Sixteen steps in designing a minibinder for a C-type lectin domain

The target is a C-type lectin domain-containing protein from unclassified Betaproteobacteria.

Target sequence: MKILLFLFSFMFSTVTLANNQKPVGNFGWFGVGDATQISETKIYWVGEFSGTFFSADENHPLHNASVRCPASMELDLANNVQNADGYCMLRDLDGHKSSIEWAGSGSIGDMSGGWTWVSGEGPYADLVGQSGGVFRGVTITNWEDGMATGVAYWNWNQ

Starting binder, 89 residues: MTLEQMLNFFYTFLLRLNPDDPEYREEANEAYKKLYEKYEAPMKKLVEDADDDDDDDYDEYIEGVIEIHKMISDDFKDFRQEYKERKAQ

In silico complex, binder last:
Amino acid sequence: MKILLFLFSFMFSTVTLANNQKPVGNFGWFGVGDATQISETKIYWVGEFSGTFFSADENHPLHNASVRCPASMELDLANNVQNADGYCMLRDLDGHKSSIEWAGSGSIGDMSGGWTWVSGEGPYADLVGQSGGVFRGVTITNWEDGMATGVAYWNWNQ
Amino acid sequence: MTLEQMLNFFYTFLLRLNPDDPEYREEANEAYKKLYEKYEAPMKKLVEDADDDDDDDYDEYIEGVIEIHKMISDDFKDFRQEYKERKAQ
Repeated sequence: MKILLFLFSFMFSTVTLANNQKPVGNFGWFGVGDATQISETKIYWVGEFSGTFFSADENHPLHNASVRCPASMELDLANNVQNADGYCMLRDLDGHKSSIEWAGSGSIGDMSGGWTWVSGEGPYADLVGQSGGVFRGVTITNWEDGMATGVAYWNWNQ
Repeated sequence: MTLEQMLNFFYTFLLRLNPDDPEYREEANEAYKKLYEKYEAPMKKLVEDADDDDDDDYDEYIEGVIEIHKMISDDFKDFRQEYKERKAQ
């Protein structure tokens, strides 16, 4: 019965059949945090990325959502490797809140990973526990005072 | 990201140098306009190339957008440095 109801609901939408909607777009972020030198070649960072998600589909409920992502990462300077994980708290323009968890790895300043819905209101309530898809996070630049800017591309090339 | 979205990220950091100085704000606004004009055509070309029938080029589109984003960042850093050098004397 649940699967049939989901399929019926899908018939009134332009999206393909899926158990969740995977937003496509970019999250432009501003990052602030504290780096601790663990060894000559290893840095541990704890901080937060915040900004706005811009959906490729302007009708997606997350278009223009505010996003705040507490995170931690390990940088291996010798091998140019970054591992990071965290959460993101989202609030859409209708005031519906949601959250996700994510993890990624890659080269320093250019990593990829997956993410999963942790909580959600309204249009996100039925997504909890489902994969949200993948992301690619790119650091664009570091500013004075230990701040950084960058972008995360959500579900790009899907 | 649109060109305006990219420029807006860096404009906020520029205002931190002298938030209450109207002359600095006017110079930062002129820098914004100059960079918009500089990158408008390259961004248009990236979008047009991605709309070609060869829709497997999305990785090239994203790499191109990232490249322009980094070039904009460098241009804003140059503006900041030039401003700081003028104000140091």

Every structure and binding effect here is computed, not measured.

Q: How does swapping the binder's G to A at position 64 and K to Q at position 70, both in helix 3, compare with the starting design?

A: Predicted affinity matches closely, so the starting design stays. Neither G64 nor A64 has a steady target contact. Q70 rests against target I140 as K70 does, suggesting that this contact needs the side chain's carbon stem more than its charge.

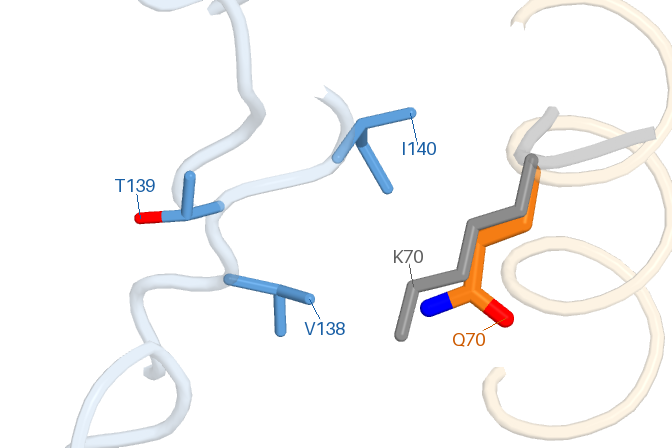
K to Q at position 70 near target V138, T139 and I140, with the old side chain gray, the new one orange and target residues blue. Here and below, any dashes link polar atoms that lie close in one sampled model; only those that persist from model to model count as bonds in the text.

Q: Up, down or flat: how does swapping R to A at position 25, in helix 2, affect binding?

A: Predicted binding goes up, and A25 is carried forward. Neither side chain steadily touches the target. Binder M1 gains a contact with target G28, but the effect of this distant swap is presumably indirect.

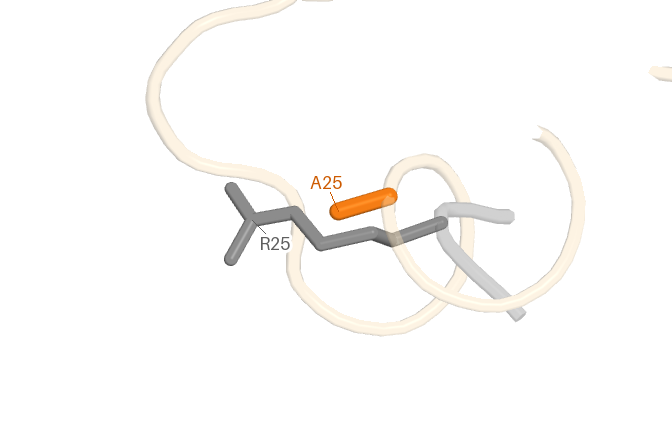
R to A at position 25, with no target residue close enough to draw.

Q: Does swapping K to R at position 70 and R to W at position 80, both in helix 3, enhance affinity over the best design so far?

A: No, predicted affinity is diminished, and both swaps are dropped. R70 stays against target I140 and adds a hydrogen bond to the backbone of T139. W80 lies against target W143 but replaces a salt bridge to E144 with a hydrogen bond. Binder L17 and I62 also lose target W143 and W156, respectively. The missing charge pair may matter, though neither swap is isolated.

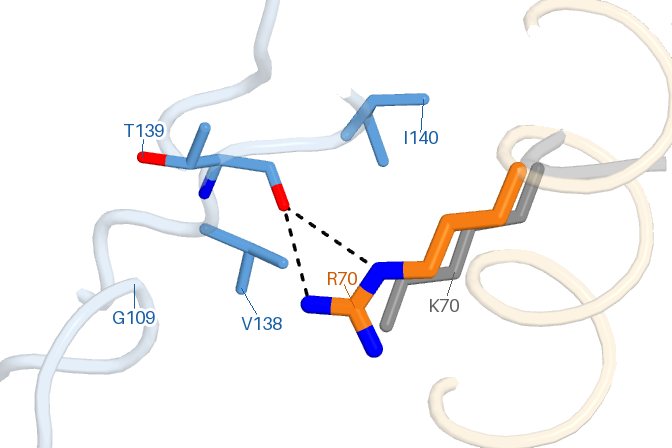
K to R at position 70, with target G109, V138, T139 and I140.

Q: Is swapping F to E at position 10, in helix 1, harmful or helpful to the complex?

A: Neither; it is predicted to be roughly neutral and is not kept. F10 sits against target W143, whereas E10 hydrogen-bonds to target T149. The polar bond may offset the lost aromatic contact.

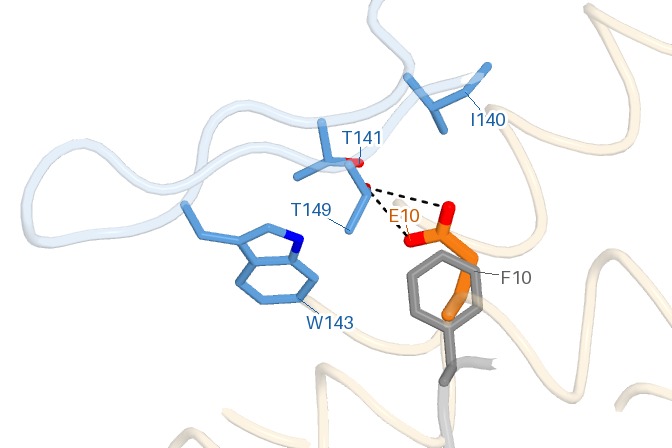
F to E at position 10, with target I140, T141, W143 and T149.

Q: How does swapping M to V at position 1, in the opening loop, and D to E at position 59, in helix 3, compare with the best design so far?

A: The variant falls far short in predicted affinity and is discarded. M1 spans target N26, G28 and V151, while the shorter V1 reaches only N26. D59 grazes target N157, and E59 grazes both W156 and N157. Losing methionine's reach is the likelier cause, but the swaps come together.

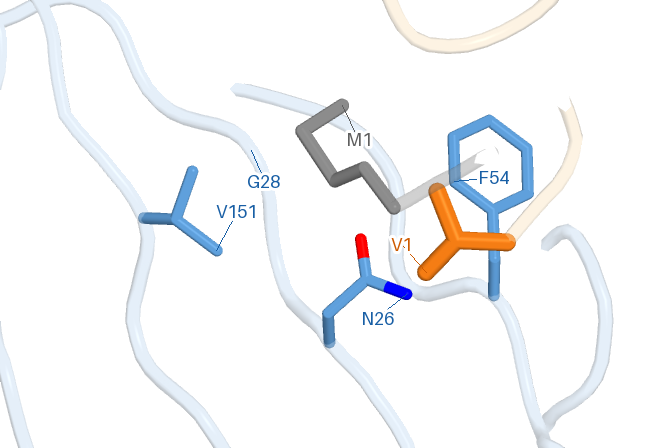
M to V at position 1, with target N26, G28, F54 and V151.

Q: Up, down or flat for swapping I to T at position 66, in helix 3?

A: Predicted binding goes sharply down, so I66 stays. Isoleucine nestles against target V138 and Y153. Threonine instead touches I140 and hydrogen-bonds to Y153, while binder M1 loses target G28 and binder I62 loses target W156. A hydroxyl appears to be a poor substitute for hydrocarbon on this greasy patch.

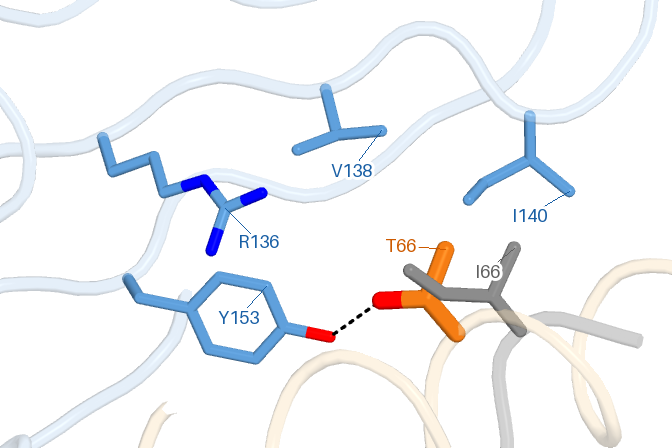
I to T at position 66, with target R136, V138, I140 and Y153.

Q: Does swapping E to K at position 26, in helix 2, enhance affinity?

A: Yes, predicted affinity is enhanced, and K26 joins A25 in the best design so far. Neither E26 nor K26 holds a target contact. Binder L17 gains target M147 while binder I62 loses target W156, a trade that does not clearly explain the improvement.

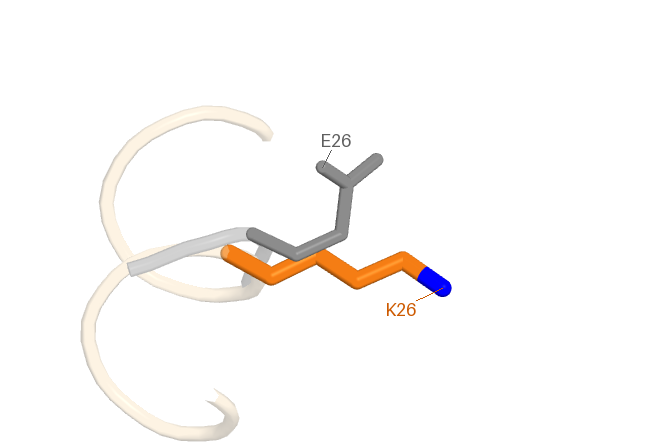
E to K at position 26, with no target residue close enough to draw.

Q: Is swapping F to H at position 9, in helix 1, and R to Y at position 80 harmful or helpful?

A: The pair is predicted to be harmful and is dropped. F9 covers target W29, F30 and T149. H9 gives up F30, adds G28 and G150, and hydrogen-bonds to the backbone of W29 and G150. Y80 only brushes target E144, where R80 forms a salt bridge. Binder F10 and L17 also lose target W143 and M147, respectively. Either swap could be responsible.

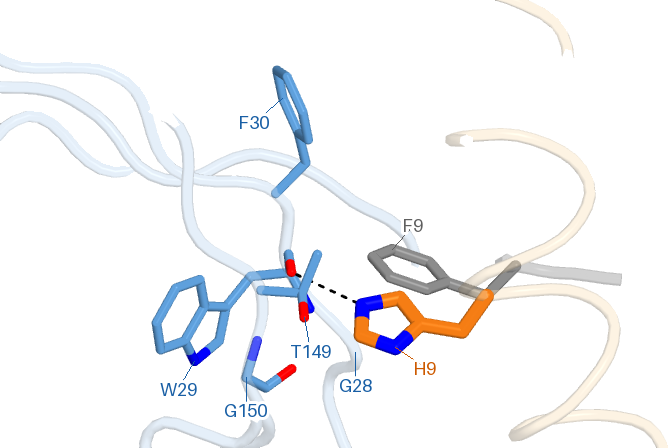
F to H at position 9, with target G28, W29, F30, T149 and G150.

Q: How does swapping K to D at position 44, in helix 2, and S to G at position 73, in helix 3, compare with the best design so far?

A: The variant outperforms it in predicted affinity, and both swaps are carried forward. Position 44 has no steady target contact either way. S73 hydrogen-bonds to target T141, whereas G73 only skims T141 and W143. That bond seems dispensable, but the contacts do not explain the gain, and neither swap can be credited alone.

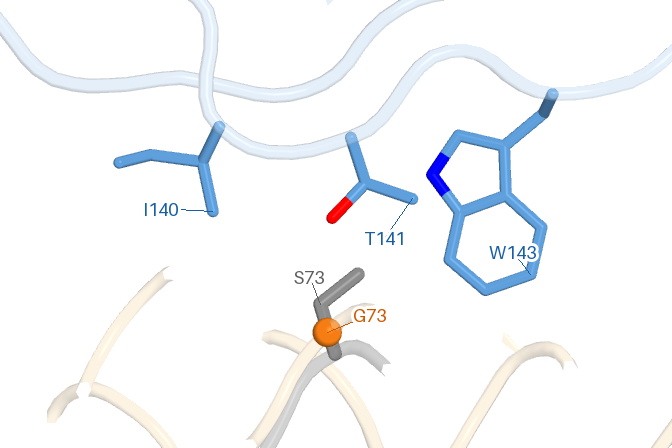
S to G at position 73, with target I140, T141 and W143.

Q: Up, down or flat for swapping F to H at position 9 by itself?

A: Predicted binding goes far down, so F9 stays. Phenylalanine lies across target G28, W29, F30 and T149. Histidine keeps no steady contact, and the binder shifts its pose. In this design, the smaller, polar ring apparently fails to hold helix 1 in place.

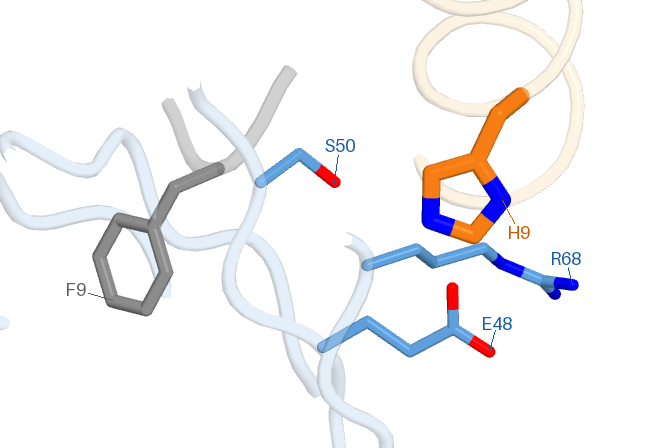
F to H at position 9, with the old binder laid onto the new pose and target E48, S50 and R68 drawn.

Q: Does swapping H to F at position 69, in helix 3, and K to R at position 70 enhance affinity?

A: No, predicted affinity is diminished, and neither swap is kept. F69 touches target I140 and V151 just as H69 does. R70 again keeps I140 and bonds to the backbone of target T139, while binder M1 loses target V151. The extra hydrogen bond brings no net benefit, and the contacts leave the cause unclear.

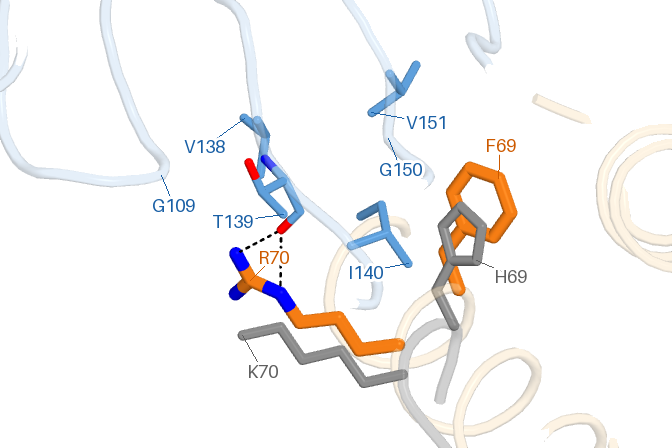
H to F at position 69 and K to R at position 70, with target G109, V138, T139, I140, G150 and V151.

Q: Is swapping F to H at position 9 together with K to R at position 70 harmful or helpful?

A: It is predicted to be very harmful and is discarded. The model cannot place this variant reliably, so nothing can be said of what replaces F9 on target G28, W29, F30 and T149, or K70 on target I140. H9 alone causes a large drop and may suffice to explain this one.

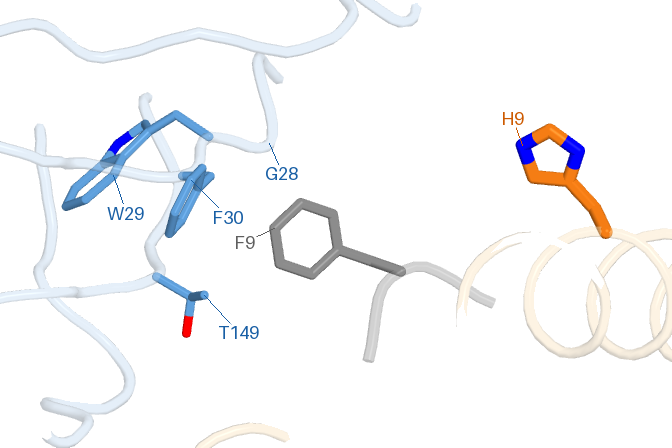
F to H at position 9, with the variant laid onto the earlier design's pose beside target G28, W29, F30 and T149.

Q: How does swapping F to Q at position 10 and V to D at position 65, in helix 3, compare with the best design so far?

A: It falls far short in predicted affinity, with no dependable placement, and is dropped. Beforehand, F10 meets target W143 and V65 grazes target Y153. Since position 10 tolerates glutamate in an earlier step, suspicion falls on D65, a charge beside an aromatic surface and a poor helix former, though it is not tested alone.

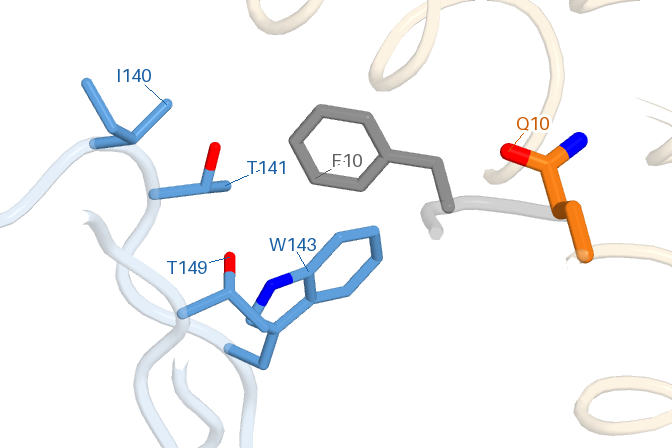
F to Q at position 10, with the variant laid onto the earlier design's pose beside target I140, T141, W143 and T149.

Q: Up, down or flat for swapping I to D at position 62 and D to T at position 74, both in helix 3?

A: Predicted binding goes steeply down, and both are discarded. I62 leans on target Y153. D62 leaves that ring, touching W156 and hydrogen-bonding to N157, while binder F9 loses target F30. Position 74 only brushes target T141 either way, so losing the hydrophobic contact at 62 is the more plausible cause.

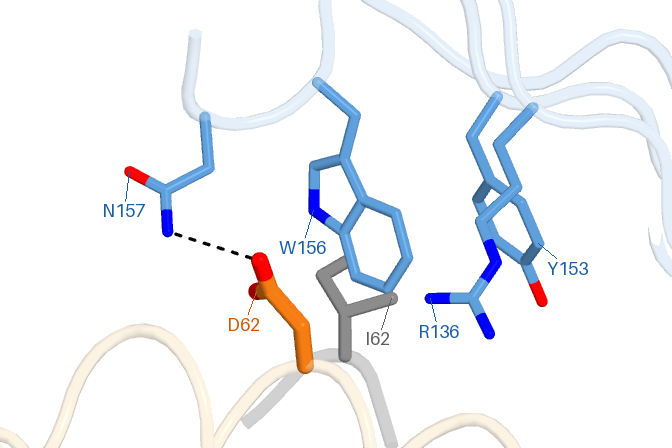
I to D at position 62, with target R136, Y153, W156 and N157.

Q: Does swapping I to D at position 66 and F to E at position 76, both in helix 3, enhance affinity?

A: No, predicted affinity is greatly diminished, and neither is kept. I66 covers target V138 and Y153, and F76 grazes target W143, but the variant's position on the target is too uncertain to read contacts. The drop fits the threonine result, suggesting that position 66 needs a nonpolar side chain, although E76 may contribute.

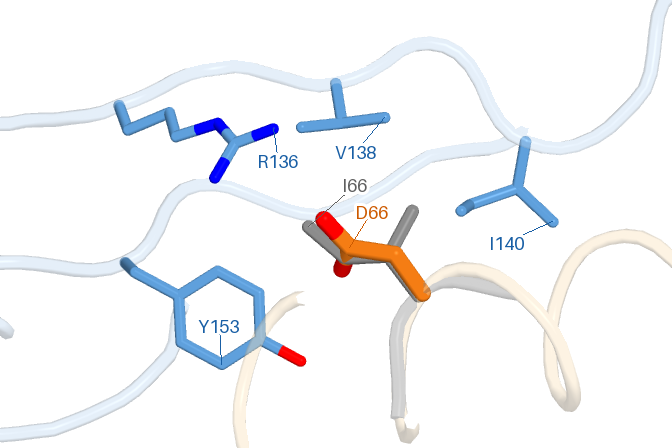
I to D at position 66, with the variant laid onto the earlier design's pose beside target R136, V138, I140 and Y153.

Q: Is swapping F to Q at position 9 harmful or helpful?

A: Neither; it is predicted to be roughly neutral, so F9 remains. Q9 keeps target G28 and trades the ring's contacts with W29, F30 and T149 for hydrogen bonds to the backbone of W29 and G150. Binder F10 picks up target T149. Polarity alone therefore cannot explain the histidine results; flexible glutamine may fit those backbone groups more easily than a rigid ring.

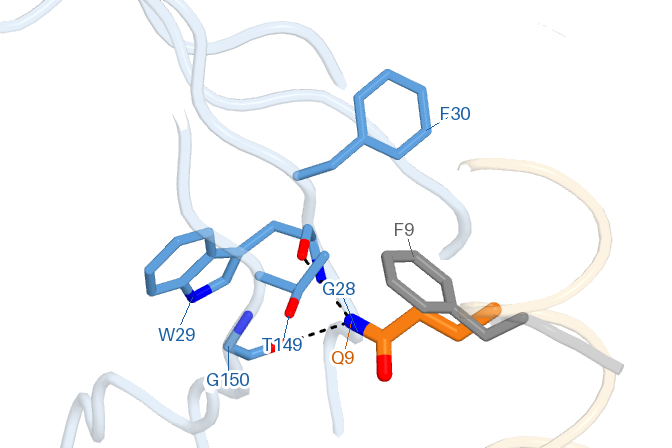
F to Q at position 9, with target G28, W29, F30, T149 and G150.

The best design overall carries R to A at position 25, E to K at position 26, K to D at position 44 and S to G at position 73. It is predicted to bind far better than the starting design, with a confidently modelled interface.

Final sequence: MTLEQMLNFFYTFLLRLNPDDPEYAKEANEAYKKLYEKYEAPMDKLVEDADDDDDDDYDEYIEGVIEIHKMIGDDFKDFRQEYKERKAQ

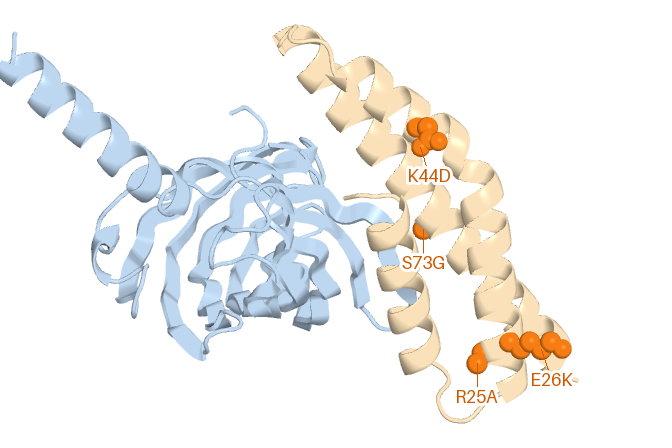
The whole final complex, with the target pale blue, the binder pale orange and side chains that differ from the start as orange spheres.

The predictions favor a binder that lays helices 1 and 3 across the target's largely hydrophobic strands. Position 66 has the clearest need, a nonpolar side chain such as isoleucine against target V138 and Y153. Position 9 takes phenylalanine or glutamine near target W29, while position 10 tolerates glutamate. Paired swaps suggest keeping binder I62 on target Y153, the long M1 across target N26, G28 and V151, and a positive charge at position 80 for target E144. Binder F13 on target F30, W143 and T149, and the salt bridges from binder E63 and K84 to target R136 and E144, are present but untested.

The predictions disfavor histidine at position 9, polar residues at 66 and, less certainly, aspartate at 62 or 65 and arginine at 70. Added hydrogen bonds bring no predicted gain here. The favored swaps lie away from the interface or at its edge, so it pays to preserve the central contacts while exploring helix 2 and the rim.